Designing an antibody Fv against ThiS

How can an antibody grip a small protein whose greasy side chains are interspersed with charges, and whose tail ends in glycines that offer little but backbone? Burying hydrophobic surface is favorable, but any polar group buried along with it needs a new partner to replace water. Here the protein is the thiamine biosynthesis protein ThiS from Natranaerobiales. All structures and binding outcomes below are computed predictions, and none comes from an assay.

Target sequence: MKLKINGEIKEVHQSITVNKLLEDLQVKPEGKIIVINQEILQKDNWEEYQLCENDEIEIITMVGGG

Starting Fv: VH: QVQLQESGPGLVKPSETLSLTCTVSGGSIDGFGAYWGWIRQPPGKGLEWIGSISDSGSTSYNPSLKSRVTISVDTSKNQFSLKMNSMTAADTAVYYCARLLYIADDDTGRPLGPVPFYWGQGTLVTVSS VL: QSALTQPPSVSGAPGQRVAISCTGSSANIIAESGVHWYQQLPRTAPKLLIYGNTKRASGVPDRFSGSQSGTSASLVITGLQPEDEADYFCQSYDTSTKAIVFGTGTKVTVL

Predicted structure:
Amino acid sequence: MKLKINGEIKEVHQSITVNKLLEDLQVKPEGKIIVINQEILQKDNWEEYQLCENDEIEIITMVGGG
Amino acid sequence: QVQLQESGPGLVKPSETLSLTCTVSGGSIDGFGAYWGWIRQPPGKGLEWIGSISDSGSTSYNPSLKSRVTISVDTSKNQFSLKMNSMTAADTAVYYCARLLYIADDDTGRPLGPVPFYWGQGTLVTVSS
Amino acid sequence: QSALTQPPSVSGAPGQRVAISCTGSSANIIAESGVHWYQQLPRTAPKLLIYGNTKRASGVPDRFSGSQSGTSASLVITGLQPEDEADYFCQSYDTSTKAIVFGTGTKVTVL
């Protein structure tokens, strides 16, 4: 299936979870905010949230703690 | 869906104190790295940052307003608030609350500063006798 | 005097390119931190458009782009559309005062 990740179209396995996507992209989860279709996905939900065709995902890096 | 909503009086008398509350829904106000801010816009004019508060309770204020502004957080109500003393006609504006993210460059980790990512709808506050 | 200066207005016909400059009064603002851009449609709250100099926020069309060089930044709109008629603000952070600073604002008019 196709996803838009940080503005770029990428093909991934169907029904991939947010956690699995981050693993496949080699993105460390610390200090990240995940936005799906303009909504923040809370970290507690990353493991169970299954992505859908044409989902728009934004991975934002934050400065830790300030 | 994290949403922000301003509430408080739309009319304040000169010399009195403005008190506004921002209610956060669809997410927790005390999450790690969370920053919350107040920004205002006089009718037909530009944006002015008033101040911000971190999840640790650390505050930062616009130097031109610092002497009369207090921002606080109430985690039990999932709210943060603005108090501004000694209001004048020049303080008439739309007041916005916002969620701020302190972002970094993805490649280098270089700090790129705080960003008001998500904004409330705004509330008009008129200062008039 | 604002620390971030923008032209008061720019205009273009549909399909044309417009550019909005954002110029800092000191190196502590744009050169040491990022620049972010907001679109404000009439009677609405500002909406984040570009952050971290160049990154488009979710849902923002590819015709919007940002760049930064030295103490200046630029927002470019290509293929100008009628719905792009709005006010645009840049925003940065003054590292010396630890203050968020907004630009003076630019009205984009579509002819």
């Amino acid at each position: 299936m196709k996803l838009k990740i940080n503005g770029e179209i990428k093909e991934v396995h169907q029904s991939i979870t947010v956690n699995k996507l981050l693993e496949d992209l080699q993105v460390k989860p610390e200090g990240k905010i995940i936005v799906i279709n303009q909504e923040i996905l809370q970290k507690d939900n990353w493991e169970e949230y299954q992505l859908c065709e044409n989902d728009e995902i934004e991975i934002i890096t934050m400065v830790g703690g300030g | 869906q994290v949403q922000l909503q301003e509430s408080g009086p739309g009319l304040v008398k000169p010399s009195e104190t403005l008190s506004l509350t921002c209610t956060v829904s669809g997410g927790s106000i005390d999450g790690f790295g969370a920053y919350w801010g107040w920004i205002r816009q006089p009718p037909g004019k530009g944006l002015e940052w008033i101040g911000s508060i971190s999840d640790s309770g650390s505050t930062s204020y616009n130097p031109s307003l610092k002497s009369r502004v207090t921002i606080s957080v109430d985690t039990s109500k999932n709210q943060f608030s603005l108090k501004m003393n000694s209001m004048t006609a020049a303080d008439t504006a739309v007041y916005y609350c916002a969620r701020l993210l302190y972002i970094a460059d993805d490649d280098t980790g270089r700090p790129l500063g705080p960003v008001p990512f998500y904004w409330g709808q705004g509330t008009l506050v008129t200062v008039s006798s | 005097q604002s620390a971030l200066t923008q032209p008061p207005s720019v205009s273009g016909a549909p399909g044309q390119r417009v550019a909005i400059s954002c110029t800092g009064s000191s190196a502590n603002i744009i050169a040491e931190s990022g620049v972010h851009w907001y679109q404000q449609l009439p009677r609405t709250a500002p909406k984040l458009l570009i952050y971290g100099n160049t990154k488009r926020a979710s849902g923002v069309p590819d015709r919007f782009s940002g760049s930064q060089s030295g103490t200046s930044a630029s927002l470019v709109i290509t293929g100008l559309q009628p719905e792009d008629e709005a006010d645009y603000f840049c925003q940065s952070y003054d590292t010396s005062t630890k203050a968020i600073v907004f630009g003076t604002g630019t009205k984009v008019t579509v002819l």

HC and LC mark the antibody's heavy and light chains, each numbered sequentially, and residues without these labels belong to ThiS. Each variant is made from and compared with the parent, the best design so far. The first parent is the starting Fv, which has no reliable modelled position on the target.

1. The edit is HC Asp106Asn in CDR-H3, where the unplaced parent offers no contacts to inspect. Predicted binding is essentially unchanged, and the parent stays. The variant also lacks a settled position, so swapping this acid for its amide is not enough to dock the antibody.

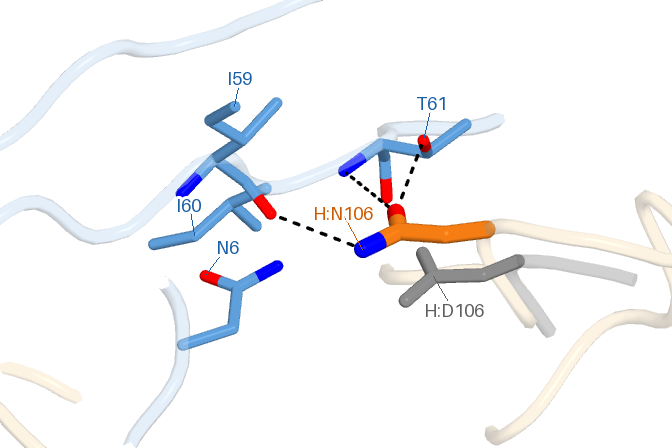
HC Asp106Asn is shown near target Asn6, Ile59, Ile60 and Thr61, with the old side chain gray, the new one orange and target residues blue. Each close-up shows one of several predicted models, with close polar atoms joined by dashes; only those that persist from model to model count as bonds in the text.

2. HC Tyr35Met in CDR-H1 comes with LC Ala57Arg in CDR-L2, and neither old residue has contacts that can be assigned. The pair is predicted to strengthen binding and is carried forward. The antibody now docks, with LC Arg57 lying against target Glu58 and forming a salt bridge, while HC Met35 makes no lasting contact. Charge pairing is a plausible anchor, although the two edits are not tested separately.

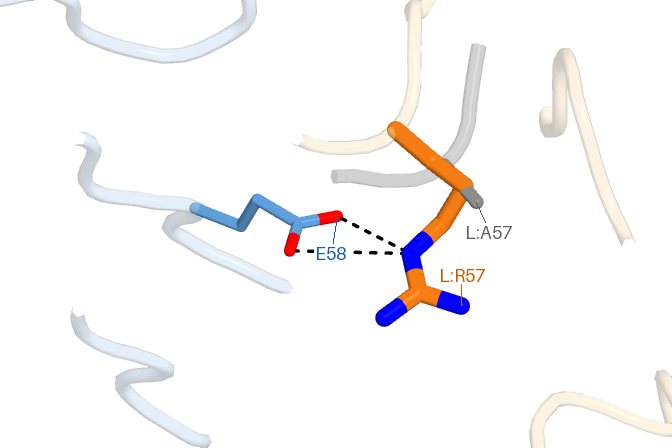
LC Ala57Arg is shown with target Glu58.

3. This variant combines HC Phe117Ser in CDR-H3 with LC Arg56Tyr in CDR-L2. In the parent, HC Phe117 rests on target Ile60, and LC Arg56 hydrogen-bonds to the backbone of Gly7. Together the edits are predicted to weaken binding, so both are dropped. The complex no longer has a dependable arrangement. Serine cannot cover a hydrophobic patch as phenylalanine does, but the light-chain edit may also contribute.

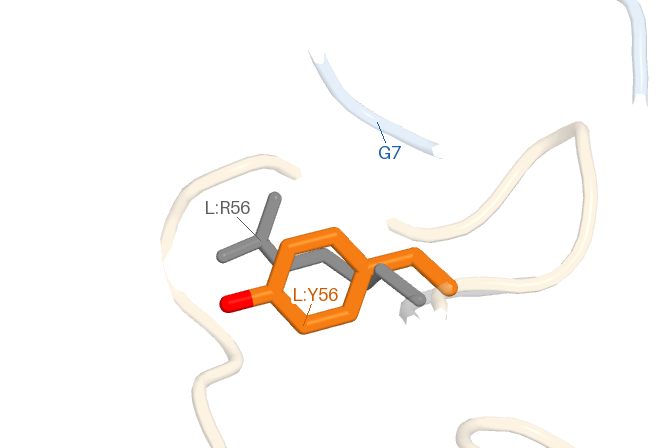
LC Arg56Tyr is shown with target Gly7.

4. HC Arg99Thr and HC Asp106Asn, both in CDR-H3, join LC Arg56Asn. Beforehand, HC Arg99 grazes target Ile40, HC Asp106 hydrogen-bonds to Thr61, and LC Arg56 bonds to the Gly7 backbone. This combination is predicted to strengthen binding greatly and becomes the parent. HC Asn106 keeps the Thr61 bond and adds one to the Ile59 backbone, probably because an amide can donate hydrogen bonds where a carboxylate only accepts them. HC Thr99 has no stable contact, and LC Asn56 just brushes Glu58, so the Gly7 bond appears dispensable. Elsewhere, HC Phe32 meets Ile40, LC Tyr51 bonds to Glu58, and LC Ser58 settles against Asn37. The gain belongs to the trio, especially as HC Asp106Asn alone made no clear difference in the starting Fv.

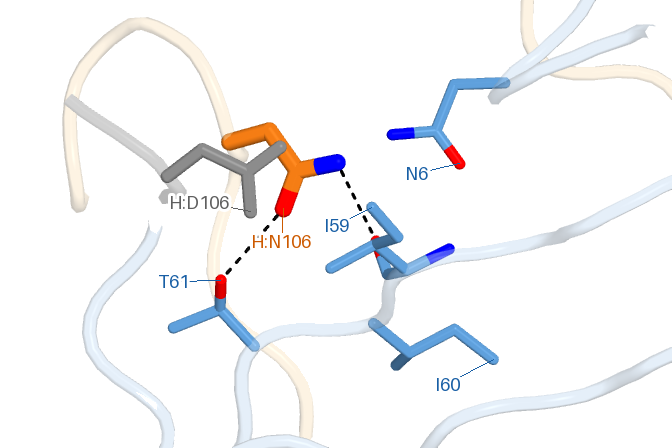
HC Asp106Asn is shown with target Asn6, Ile59, Ile60 and Thr61.

5. HC Ile29Arg in CDR-H1 is paired with LC Ala99Ser in CDR-L3, at positions with no persistent target contact. The variant is predicted to weaken binding and is set aside. Neither new residue engages ThiS, so the contacts leave the loss unexplained.

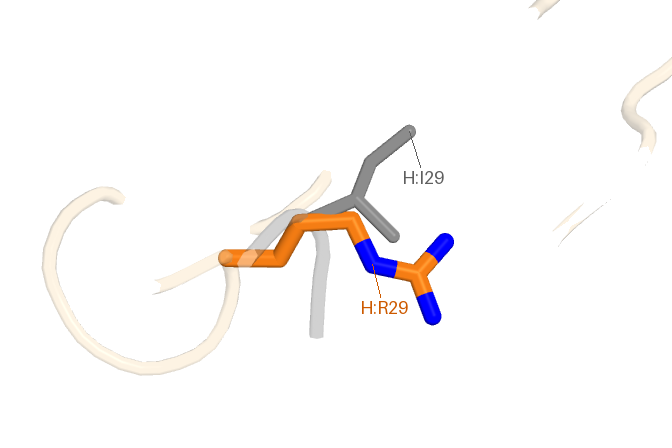
HC Ile29Arg is shown, with no target residue close enough to draw.

6. HC Ile29Arg now accompanies its neighbor HC Asp30Tyr, and again neither original residue holds the target. Predicted binding weakens, leaving the parent in place. The replacements make no lasting contacts, while LC Tyr51 loses its hydrogen bond to target Glu58 and its contact with Ile60. A change in CDR-H1 may therefore shift how the whole Fv sits.

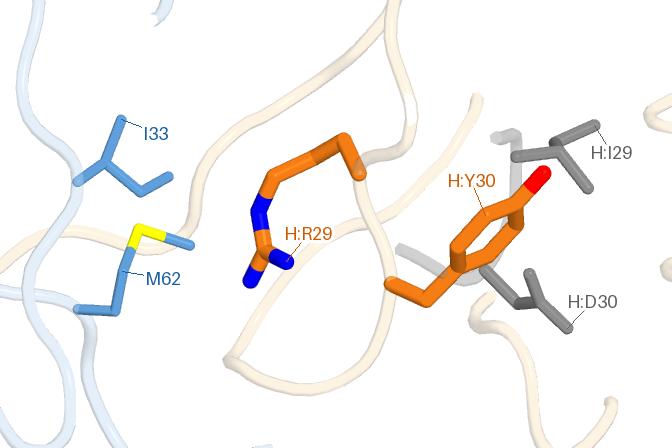
HC Ile29Arg and HC Asp30Tyr are shown with target Ile33 and Met62.

7. HC Ile29Arg is made alone, replacing an isoleucine that has no regular contact with ThiS. It is predicted to weaken binding and is not kept. The arginine finds no target partner either. Isoleucine here often supports CDR-H1 from within, so an arginine might unsettle this parent's loop, which could also account for part of the previous two losses.

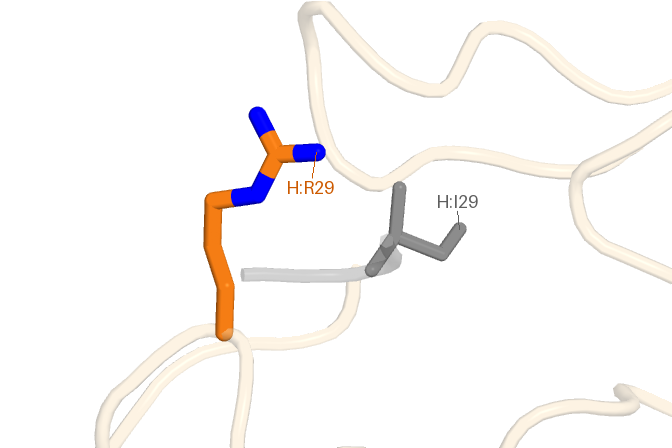
HC Ile29Arg is shown with the old binder laid onto the new pose and no target residue within drawing range.

8. The edits are HC Ile29Arg and, in CDR-H3, HC Pro116Leu. Neither old side chain maintains a target contact. The combination is predicted to strengthen binding, and both edits enter the parent. The new residues stay off the target, but nearby contacts rearrange. HC Phe117 moves from target Ile60 to Val35 and Ile40, HC Tyr118 trades a bond to the Gln38 backbone for one to Glu39, and HC Tyr102 loses its packing against Val63. Only HC Pro116Leu separates this variant from the previous one, so it accounts for the turnaround, perhaps by freeing the backbone from proline's ring. Whether HC Arg29 helps in this setting is unknown.

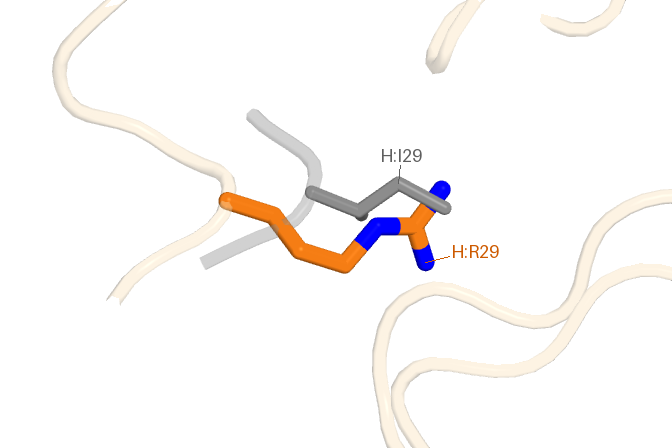
HC Ile29Arg is shown without target residues, as none lies close enough.

9. HC Arg110Glu reverses a charge in CDR-H3, at a residue with no sustained hold on ThiS. Binding is predicted to stay about the same, and the parent is retained. The glutamate is equally unengaged, suggesting that charge matters little here.

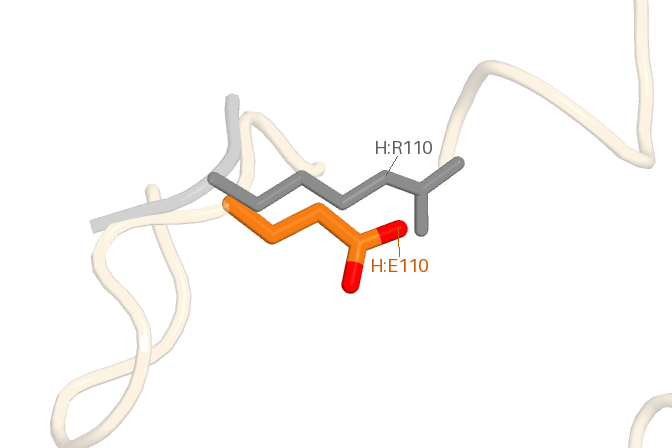
HC Arg110Glu is shown, with no target residue near enough to include.

10. HC Val115Ile adds one carbon to a CDR-H3 residue that makes no consistent target contact. The edit is predicted to strengthen binding and is adopted. Isoleucine does not engage ThiS either, so contacts do not explain the gain. It may support the loop that presents HC Phe117 and HC Tyr118.

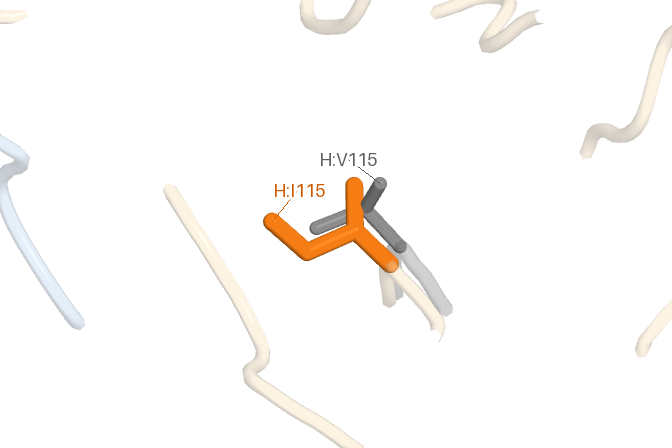
HC Val115Ile is shown, with the target too distant to draw.

11. HC Gly27Ser in CDR-H1 comes with HC Tyr102Met in CDR-H3. The glycine skims target Gln42, while the tyrosine lies along Val63, Gly65 and Gly66 and forms a backbone-to-backbone hydrogen bond with Val63. Little changes in predicted binding, so the parent stands. HC Ser27 still only skims Gln42, and HC Met102 keeps the backbone bond but loses the packing. The main chain may matter more than the ring here, unless the two edits offset each other.

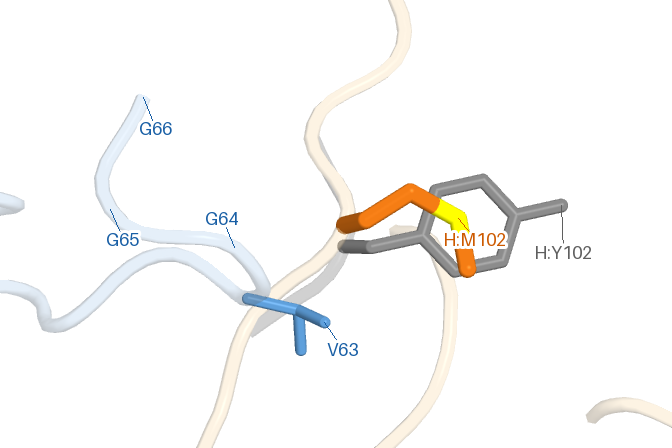
HC Tyr102Met is shown with target Val63, Gly64, Gly65 and Gly66.

12. HC Ile103Leu in CDR-H3 is combined with LC Ser58Leu in CDR-L2. The isoleucine presses against target Ile60. The serine nestles among Asn37, Glu56 and Glu58, bonding to Gln38 and Glu58 through both its backbone and its hydroxyl. These edits are predicted to weaken binding sharply and are discarded. LC Leu58 keeps the packing and its backbone bonds but has no hydroxyl to offer, and HC Leu103 only grazes Ile60, Thr61 and Val63. HC Leu101 loses Met62, and HC Tyr118 loses its bonds to Glu39 and Ile40. New contacts from HC Ala104 to Thr61 and Val63, and from HC Phe117 to Ile60, do not compensate. Unsatisfied polar groups and a poorer hydrophobic fit could both contribute.

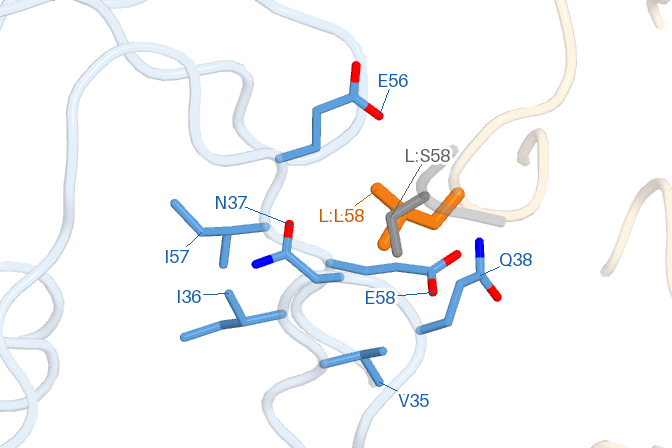
LC Ser58Leu is shown with target residues including Asn37, Gln38, Glu56 and Glu58.

13. HC Ile103Phe alone replaces the side chain resting on target Ile60. The larger residue is predicted to weaken binding, and isoleucine stays. Phenylalanine still reaches Ile60, as HC Leu101 now does, but HC Asn106 loses its bond to the Thr61 backbone. The ring probably nudges the loop out of alignment. Together with the leucine variant, this suggests that shape matters here as well as hydrophobicity.

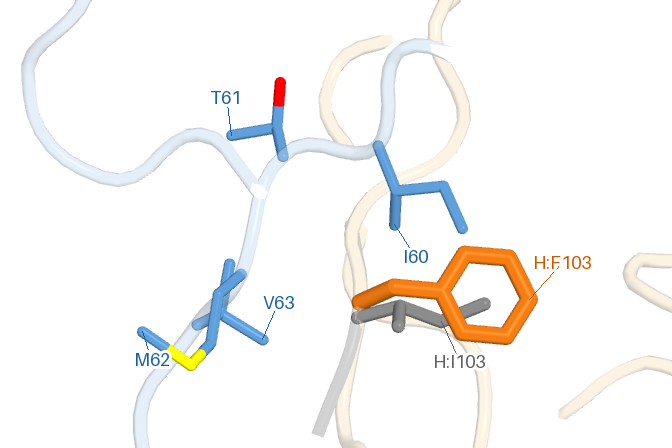
HC Ile103Phe is shown with target Ile60, Thr61, Met62 and Val63.

14. HC Leu101Met and HC Phe117Leu in CDR-H3 come with LC Lys98Leu in CDR-L3. In the parent, HC Leu101 covers target Ile33 and Met62, HC Phe117 covers Val35 and Ile40, and LC Lys98 has no firm contact. The trio is predicted to weaken binding substantially and is not carried forward. HC Met101 retains only Met62, HC Leu117 retains only Ile40, and LC Leu98 remains unengaged. HC Tyr118 switches from Glu39 to the Gln38 backbone, and LC Tyr51 stops packing against Glu58, although LC Arg57 regains its salt bridge there. Thinner coverage of the hydrophobic strands is the likely cost, but no single edit can be blamed.

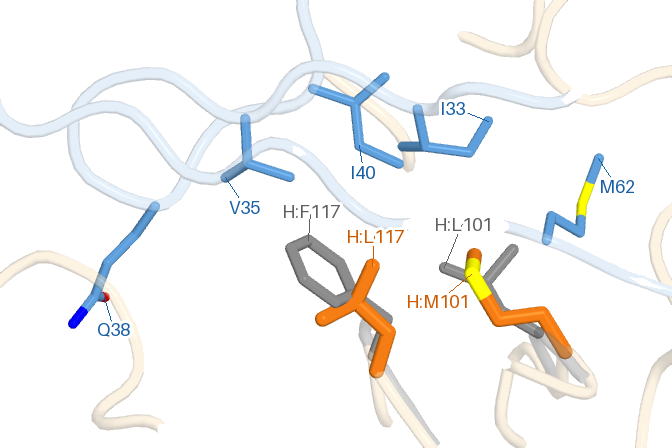
HC Leu101Met and HC Phe117Leu are shown with target Ile33, Val35, Gln38, Ile40 and Met62.

15. HC Gly33Leu adds a side chain in CDR-H1 where glycine lightly brushes target Met62. Predicted binding holds roughly level, and the parent is kept. Leucine makes the same marginal contact, so its extra bulk apparently finds little to bury against.

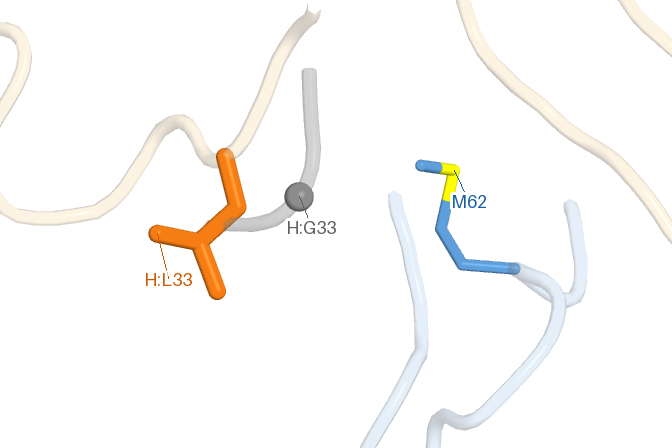
HC Gly33Leu is shown with target Met62.

The best design overall is variant 10, which has a confidently modelled interface and is predicted to bind far more strongly than the starting Fv. It carries HC Ile29Arg, Tyr35Met, Arg99Thr, Asp106Asn, Val115Ile and Pro116Leu, together with LC Arg56Asn and Ala57Arg.

Final Fv: VH: QVQLQESGPGLVKPSETLSLTCTVSGGSRDGFGAMWGWIRQPPGKGLEWIGSISDSGSTSYNPSLKSRVTISVDTSKNQFSLKMNSMTAADTAVYYCATLLYIADNDTGRPLGPILFYWGQGTLVTVSS VL: QSALTQPPSVSGAPGQRVAISCTGSSANIIAESGVHWYQQLPRTAPKLLIYGNTKNRSGVPDRFSGSQSGTSASLVITGLQPEDEADYFCQSYDTSTKAIVFGTGTKVTVL

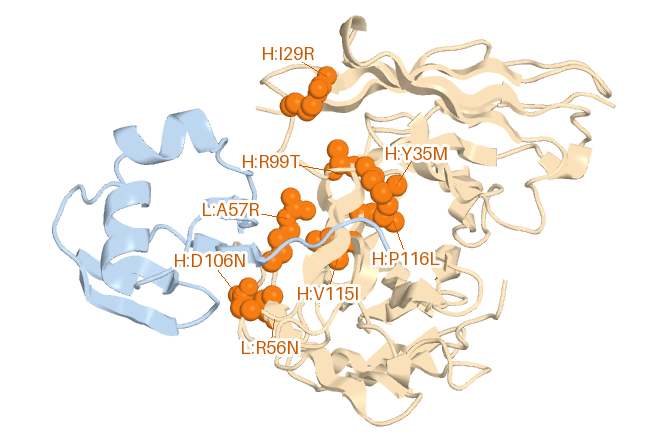
The final complex is shown with the target pale blue, the binder pale orange and side chains that differ from the start as orange spheres.

The predictions favor a binder that covers this target's hydrophobic patches with closely fitting side chains: HC Leu101 on Ile33 and Met62, the beta-branched HC Ile103 on Ile60, and the aromatic HC Phe117 on Val35 and Ile40. They also favor satisfying the target's exposed backbone. HC Tyr102 and HC Ala104 pair main chain to main chain with Val63 and Thr61, while the amide of HC Asn106 serves Ile59 and Thr61.

Around that core, the models favor hydrogen-bonding side chains. The small hydroxyl of LC Ser58 serves Gln38 and Glu58, LC Tyr51 bonds to Glu58 while lying against Ile60, and HC Tyr118 bonds to Glu39 and the Ile40 backbone. LC Arg57 ends up bonded to the Gln38 backbone instead of Glu58, and LC Asp62 forms a salt bridge with Lys4. Off the interface, isoleucine at HC 115 and leucine at HC 116 are favored, possibly for loop shape.

The predictions argue against an aromatic ring at HC 103. Less directly, since these edits come in combinations, they argue against shrinking HC Phe117, reshaping HC Leu101 or HC Ile103, and putting a hydrophobe in place of LC Ser58.